# Substitutions in a minibinder against a YbjP/YqhG family protein

The target is a YbjP/YqhG family protein from Aurantimonas sp. CSK15Z-1.

Target sequence: MTGRIDSPHGSTRIMRQIFAALFLAAWMPALAWADDPVEAVRAFYKPPFEAELDASRYTDPALAVIQTAHDGNTEGEGSCLDFSIAIDGQDYDDEEITRTLRLAEEPAGSGEARVTASFSNFDTQQEVVWTLRQVSGDWKVADVEGNGWRLSELCQ

Starting binder: QEPYKYKNLSAAFPYKDGTAYIDIYFTPLDENGKPDYSKEEKESYEEPAESFEEAVEIFEEVVEEVEEELAQ

In silico complex, binder last:
Amino acid sequence: MTGRIDSPHGSTRIMRQIFAALFLAAWMPALAWADDPVEAVRAFYKPPFEAELDASRYTDPALAVIQTAHDGNTEGEGSCLDFSIAIDGQDYDDEEITRTLRLAEEPAGSGEARVTASFSNFDTQQEVVWTLRQVSGDWKVADVEGNGWRLSELCQ
Amino acid sequence: QEPYKYKNLSAAFPYKDGTAYIDIYFTPLDENGKPDYSKEEKESYEEPAESFEEAVEIFEEVVEEVEEELAQ
């Protein structure tokens, strides 16, 4: 008689090991709070998309352009950037963008990263490519490319 | 189902050191149909992949499976 024997040892032992590792991982994620390139970009996609206004998130060549736009506002002439770089547009559907947002980080050289943001806005597929560089342990946006434009080339 | 409980699904992954680190974010809508990030939930997956291209395929499969579960 070769009856099927339940394998409680296998499933029970696996669950206990996973449970213990999950407890340690819950502690460990707090130690890994440092932004990944993907998380640095994800911050730009939270409505109302105000992270792009924060110059501290950038490094050159993007930083120079962001500073120029900020100076135009401070001097009362308005920003030379009159659209949102994250969404490649002026108007947006928050729900549609959030529902469709996909961020993919490609491997890149040490201290550099490339993140492609894909999303739909008003049933139009958009793609924005983010180039990041690590500066003093922080991932900063060095350039952004949308449809027909590159941030480092704007505000000449 | 109440409109306020409808969850938006976004997803992100880095690929590094032979592993895709896939995060799926569930962001409910408020009563005005806007994403409410204060109630956002996250599920994370780690999947081995031999290349970025394989990681993209795995990512798309995970997202599709989660979307099917939400549609039930």

Every structure and outcome here is a computed prediction, not a measurement.

## Round 1: lysine 7 to proline, proline 14 to serine, phenylalanine 52 to tyrosine

Q: Binder Lys7 has no steady target contact, Pro14 grazes target Glu105, and helical Phe52 packs on target Glu105, Glu106 and Pro107. What do these substitutions do?

A: Predicted affinity is higher, and this design becomes the incumbent, the basis for further substitutions. In a shifted pose, Ser14 packs on target Glu105 and Tyr52 on Glu106 and Pro107, while Pro7 makes no steady contact. Serine may suit the binder's first strand better than proline, but no substitution can be credited alone.

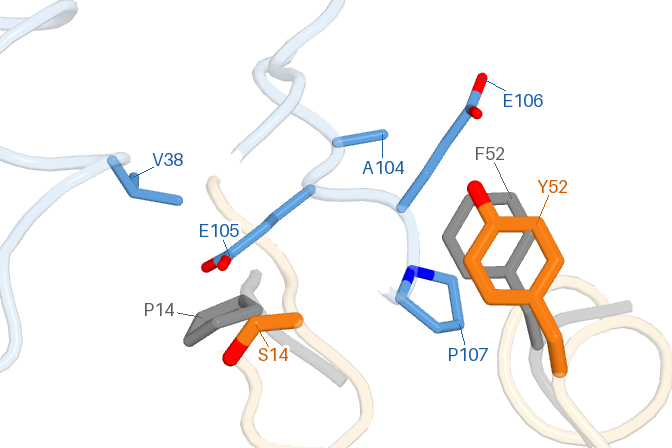
Phenylalanine 52 to tyrosine and proline 14 to serine near target Glu105, Glu106 and Pro107, with old side chains gray, new ones orange and target residues blue. Throughout, dashed lines are the polar contacts of just the one model drawn; some don't hold up in repeat predictions, and the text doesn't count them.

## Round 2: leucine 9 to phenylalanine, tyrosine 25 to aspartate, threonine 27 to leucine

Q: Binder Leu9 makes a backbone hydrogen bond with target Arg102, Tyr25 hydrogen-bonds to target Glu39 and packs on Arg42, and Thr27 brushes target Thr98. How does the variant fare?

A: Predicted affinity is far lower, so the incumbent stays. Phe9 packs on target Arg102, Leu27 packs on Thr98, and Asp25 forms a salt bridge with Arg42. These probably cannot offset losing both hydrogen bonds and the salt bridges from binder Lys34 and Glu40 to target Asp94 and Arg42.

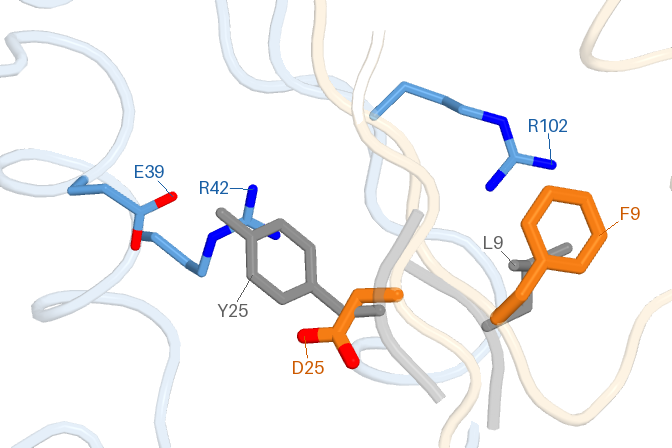
Leucine 9 to phenylalanine and tyrosine 25 to aspartate, with target Glu39, Arg42 and Arg102.

## Round 3: alanine 12 to tyrosine, tyrosine 52 to leucine, glutamate 67 to glutamine

Q: Binder Ala12 rests on target Leu103, Tyr52 lies against target Glu106 and Pro107, and Glu67 forms a salt bridge with target Arg102. What follows?

A: The variant is dropped, with much lower predicted affinity and no reliable binding pose. Crowding at position 12, a lost ring and a lost charge are all plausible causes.

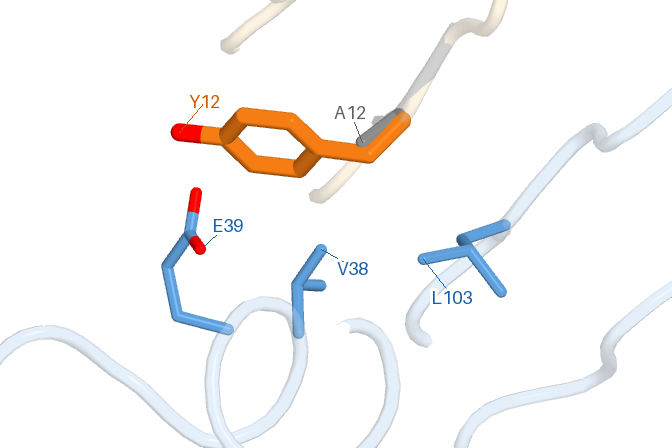
Alanine 12 to tyrosine, overlaid on the incumbent's pose beside target Val38, Glu39 and Leu103.

## Round 4: phenylalanine 13 to proline, tyrosine 52 to phenylalanine, phenylalanine 59 to tryptophan

Q: Binder Phe13 pairs its backbone with target Leu103 and Glu105 and packs on Ala104. Tyr52 covers target Glu106 and Pro107, and Phe59 skims Arg102 and Leu103. Which way does the prediction move?

A: Predicted affinity is far lower, the placement is uncertain, and the incumbent remains. Proline lacks the backbone NH used in strand pairing, making it a suspect, though its effect is not isolated.

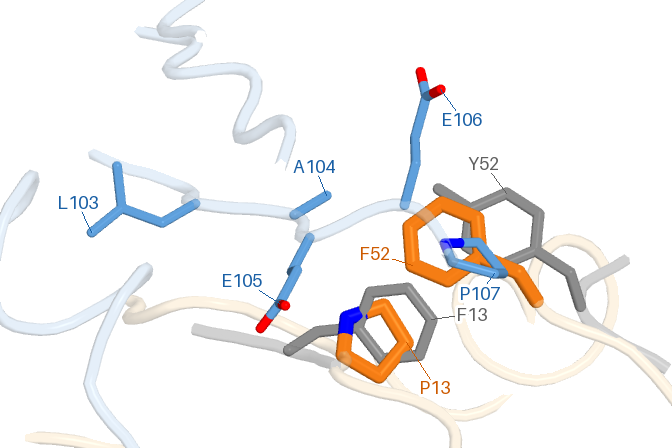
Phenylalanine 13 to proline and tyrosine 52 to phenylalanine, overlaid on the incumbent's pose along target Leu103 to Pro107.

## Round 5: asparagine 8 to glutamine, phenylalanine 13 to histidine, tyrosine 15 to aspartate

Q: Binder Asn8 packs on target Thr98 and Arg99, Phe13 pairs with the target strand, and Tyr15 grazes target Glu105. What is the result?

A: With lower predicted affinity, this variant is set aside. Gln8 hydrogen-bonds to target Arg42 and the Thr98 backbone, and Asp15 packs on Pro107. However, His13 and binder Ala11 lose backbone bonds to the target, so weakened strand pairing is the likely cost.

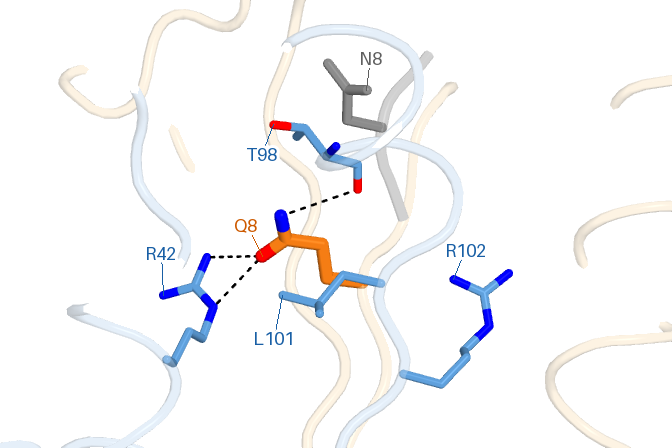
Asparagine 8 to glutamine near target Arg42, Thr98 and Leu101, with the old binder overlaid on the new pose.

## Round 6: tyrosine 52 to lysine

Q: Binder Tyr52 packs on target Glu106 and Pro107. How does a positive charge compare?

A: Predicted affinity is lower, and tyrosine stays. Lys52 forms a salt bridge with target Glu106 but leaves Pro107. A ring against proline seems worth more here than an ion pair.

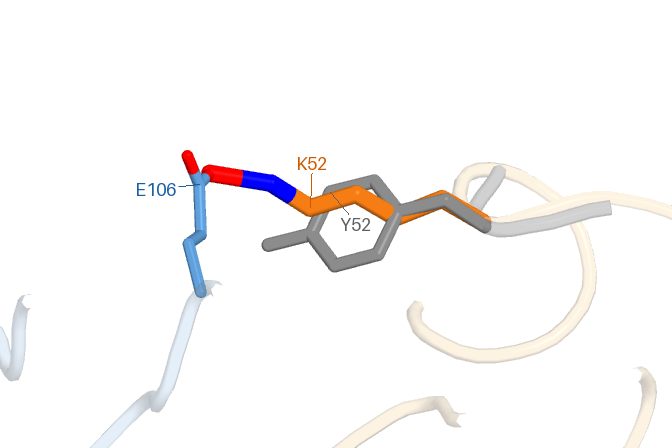
Tyrosine 52 to lysine at target Glu106, with the old binder overlaid on the new pose.

## Round 7: alanine 12 to glutamate, tyrosine 25 to arginine, glutamate 46 to arginine

Q: Binder Ala12 touches target Leu103, Tyr25 engages target Glu39 and Arg42, and Glu46 has no steady partner. What happens?

A: The incumbent holds, as predicted affinity is much lower. Glu12 bridges to target Arg42 but sits near Glu39, Arg25 does the reverse, and Arg46 finds no partner. On this patch of mixed charge, each attraction apparently brings a repulsion.

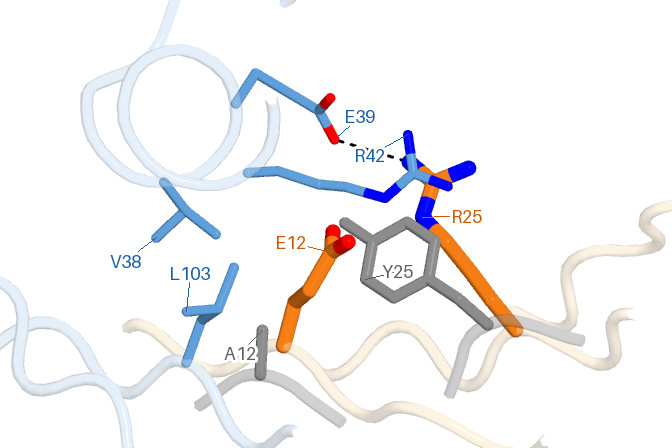
Alanine 12 to glutamate and tyrosine 25 to arginine, with target Val38, Glu39, Arg42 and Leu103.

## Round 8: glutamate 43 to aspartate, valine 56 to leucine

Q: Neither binder Glu43, in the third strand, nor Val56, in the helix, steadily touches the target. Do these substitutions matter?

A: Higher predicted affinity makes this the new incumbent. Asp43 only brushes target Met15 and Ile18, and Leu56 has no steady contact. As the pose shifts, binder Tyr37 replaces Lys34 in bonding to target Asp94. The contacts do not clearly explain the gain.

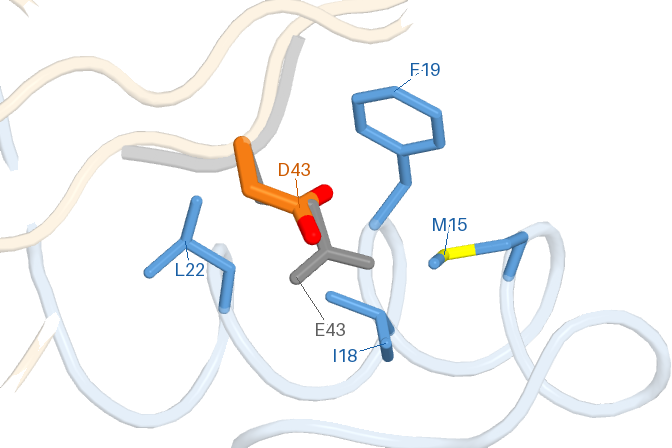
Glutamate 43 to aspartate near target Met15 and Ile18, with the old binder overlaid on the new pose.

## Round 9: valine 63 to tyrosine

Q: Binder Val63 packs on target Arg102 from the helix. What does a larger side chain do?

A: Predicted affinity is lower, so valine is kept. Tyr63 still packs on target Arg102, but binder Leu9 loses its backbone bond there and Ala12 leaves target Leu103. The bulk may displace the first strand.

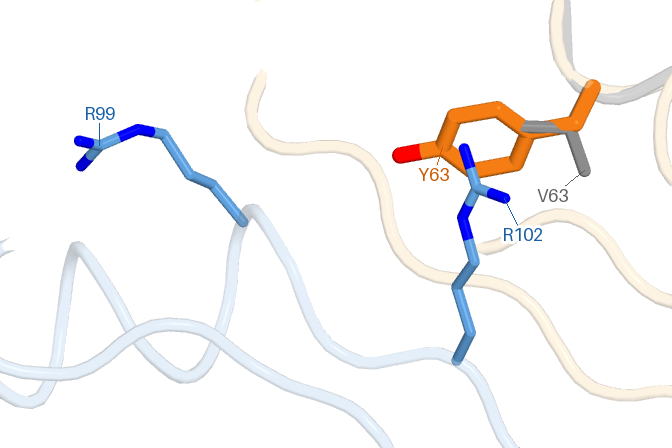
Valine 63 to tyrosine near target Arg99 and Arg102, with the old binder overlaid on the new pose.

## Round 10: alanine 11 to tryptophan

Q: Binder Ala11 pairs its backbone with target Leu101 and Leu103. How does tryptophan fare here?

A: It gives lower predicted affinity and is not kept. Trp11 retains the pairing and packs on target Arg102, but neighbouring binder Leu9 and Ala12 lose the same contacts as in round 9. Again, bulk may disturb the fit.

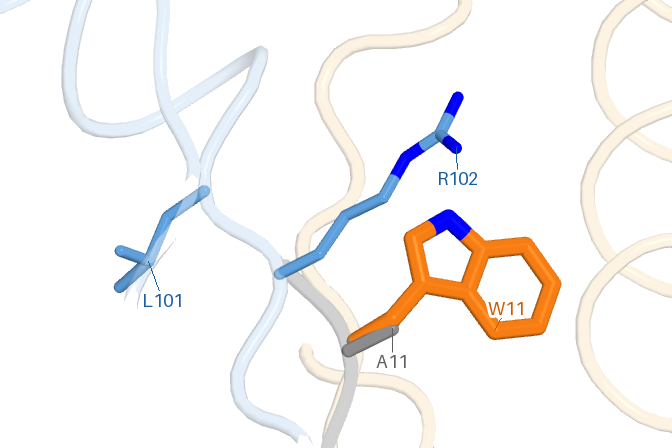
Alanine 11 to tryptophan by target Leu101 and Arg102, with the old binder overlaid on the new pose.

## Round 11: alanine 11 to phenylalanine, tyrosine 25 to asparagine, tyrosine 52 to glutamate

Q: Binder Ala11 pairs with the target strand, Tyr25 engages target Glu39 and Arg42, and Tyr52 bonds to the target Glu105 backbone while packing on Glu106 and Pro107. What is the combined effect?

A: Predicted affinity is far lower, no trustworthy pose emerges, and the incumbent stands. Possible causes include bulk at position 11, two lost rings and a negative charge near target glutamates.

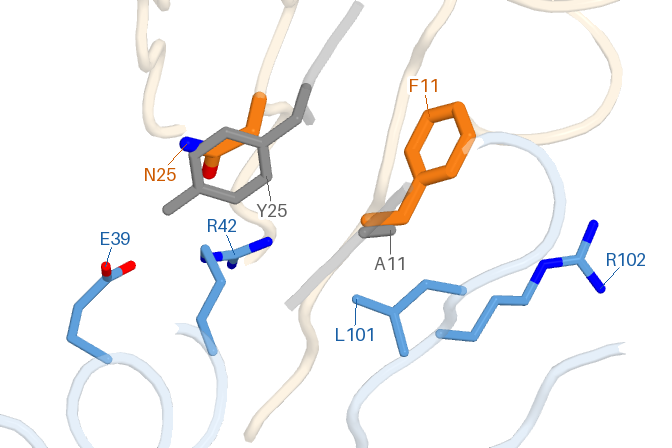
Alanine 11 to phenylalanine and tyrosine 25 to asparagine, with target Glu39, Arg42, Leu101 and Arg102.

## Round 12: lysine 16 to methionine, tyrosine 21 to threonine, tyrosine 25 to phenylalanine

Q: Binder Lys16 and Tyr21 lack steady contacts, while Tyr25 hydrogen-bonds to target Glu39 and packs on Arg42. What changes?

A: Predicted affinity is lower, and the variant is discarded. Phe25 keeps the packing but has no hydroxyl for target Glu39. That may explain the drop, although Met16 and Thr21, also without steady contacts, could affect the fold.

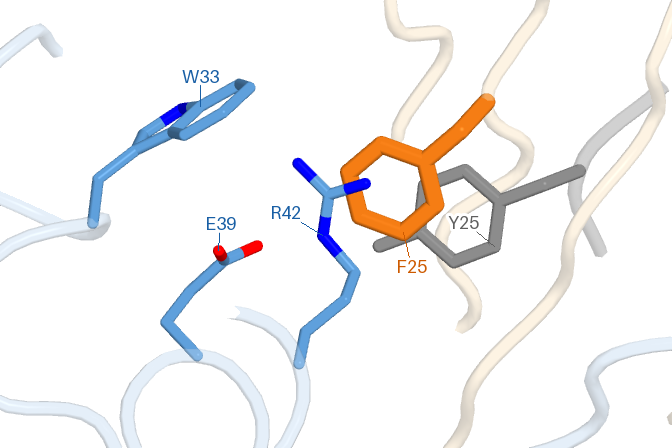
Tyrosine 25 to phenylalanine beside target Trp33, Glu39 and Arg42.

## Round 13: serine 14 to asparagine, aspartate 23 to phenylalanine, tyrosine 25 to glutamate

Q: Binder Ser14 packs on target Glu105, Asp23 sits near the like-charged target Glu39, and Tyr25 engages Glu39 and Arg42. How does this trio compare?

A: Far lower predicted affinity leaves the incumbent in place. Without a dependable pose the cause is uncertain, but Glu25 could recreate the repulsion from target Glu39 that Phe23 removes.

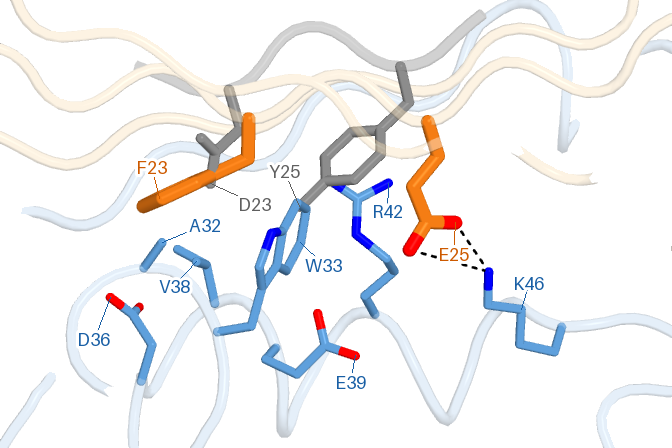
Tyrosine 25 to glutamate and aspartate 23 to phenylalanine near target Asp36, Glu39 and Arg42.

## Round 14: aspartate 43 to proline

Q: Binder Asp43 lightly touches target Met15 and Ile18. What does proline do?

A: Aspartate stays, since predicted affinity is lower. Pro43 has no steady contact, and the nearby binder loop shifts, with Tyr37 losing its bond to target Asp94 and its packing on Thr98. Proline may distort the third strand.

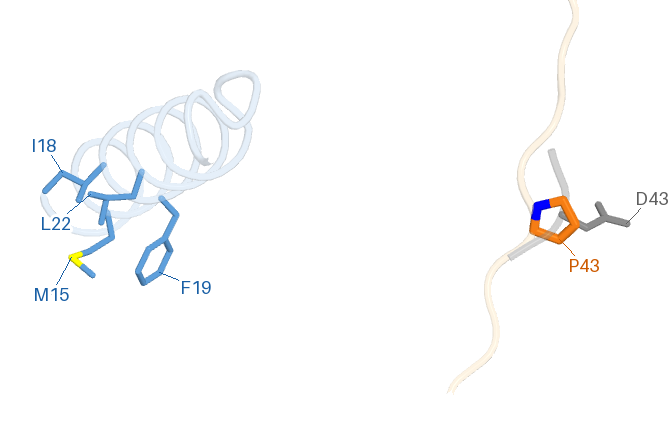
Aspartate 43 to proline near target Met15 and Ile18.

## Round 15: tyrosine 45 to histidine

Q: Binder Tyr45, in the third strand, grazes target His9. Does a smaller ring make a difference?

A: Predicted affinity is lower, and tyrosine remains. His45 has no steady contact, but so small a change at the interface hardly explains the result.

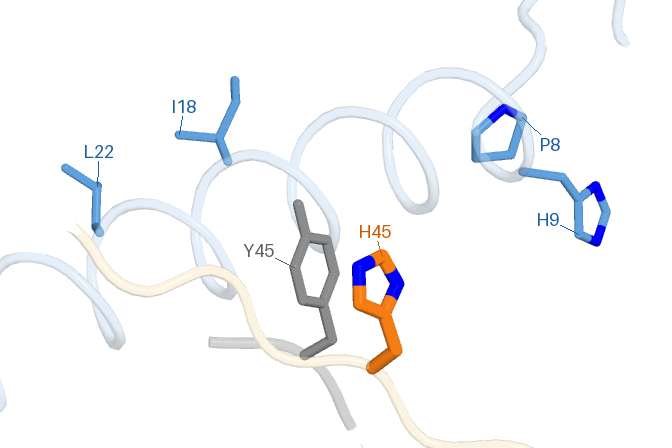
Tyrosine 45 to histidine near target Pro8, His9 and Ile18.

## Round 16: valine 66 to alanine

Q: Helical Val66 of the binder has no steady target contact. What does trimming it do?

A: The variant has lower predicted affinity and is dropped. Ala66 also lacks contacts, while binder Tyr37 loses its bond to target Asp94. The effect is probably indirect, perhaps through the binder's own packing.

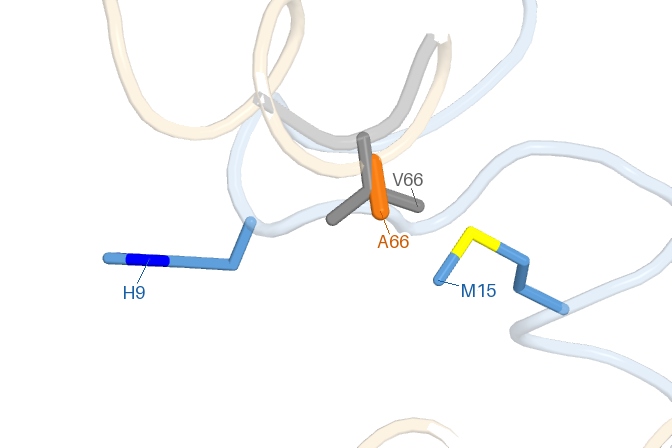
Valine 66 to alanine, with target His9 and Met15.

## Round 17: phenylalanine 13 to methionine

Q: Binder Phe13 pairs its backbone with target Leu103 and Glu105 and packs on Ala104. How does methionine compare?

A: Predicted affinity is higher, giving a new incumbent. Met13 keeps the pairing but gives up the packing, and binder Tyr37 loses its bond to target Asp94. Binder Ser14 now hydrogen-bonds to target Glu105, while Tyr15 pairs with that residue's backbone and packs on Pro107. A flexible, nonpolar side chain may let the strands pair further.

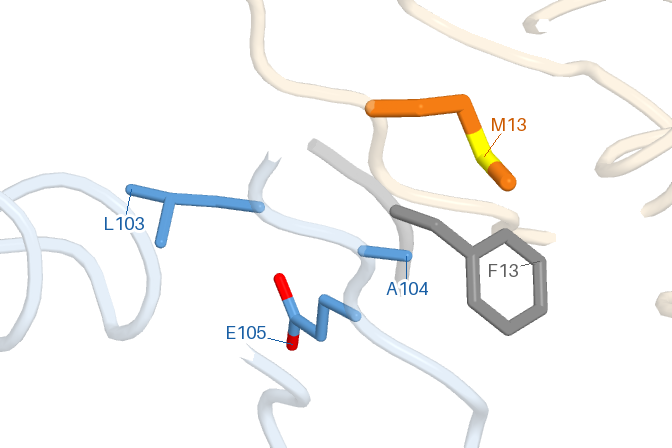
Phenylalanine 13 to methionine along target Leu103, Ala104 and Glu105.

## The resulting design

The best design overall comes from round 17 and carries Pro7, Met13, Ser14, Asp43, Tyr52 and Leu56. Its predicted affinity is far higher than that of the starting binder, and its interface is modelled with confidence.

Final binder: QEPYKYPNLSAAMSYKDGTAYIDIYFTPLDENGKPDYSKEEKDSYEEPAESYEEALEIFEEVVEEVEEELAQ

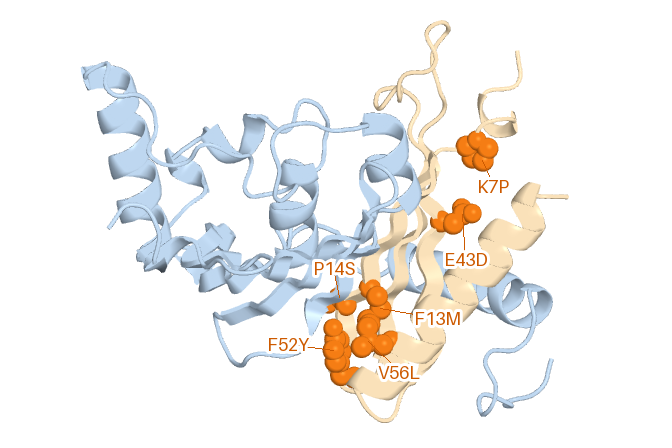
The whole complex, with the target pale blue, the binder pale orange and side chains that differ from the start as orange spheres.

## What this target wants

The predictions favor backbone pairing between binder residues 11 to 15 and target Leu101 to Glu105. Along this strand they prefer small residues at 11 and probably 12, methionine at 13 and possibly serine at 14.

They also favor two binder tyrosines: Tyr52 against target Glu106 and Pro107, and Tyr25 offering a hydroxyl to target Glu39 and a ring to Arg42, though position 25 is never varied alone. Binder Pro35 and Tyr37 pack around target Thr98, and Lys34, Glu40 and Glu67 form salt bridges with target Asp94, Arg42 and Arg102, respectively.

The predictions disfavor proline at binder positions 13 and 43, bulky rings at 11 and 63, and charges in place of those two tyrosines. Even peripheral binder residues such as Tyr45 and Val66 appear worth keeping.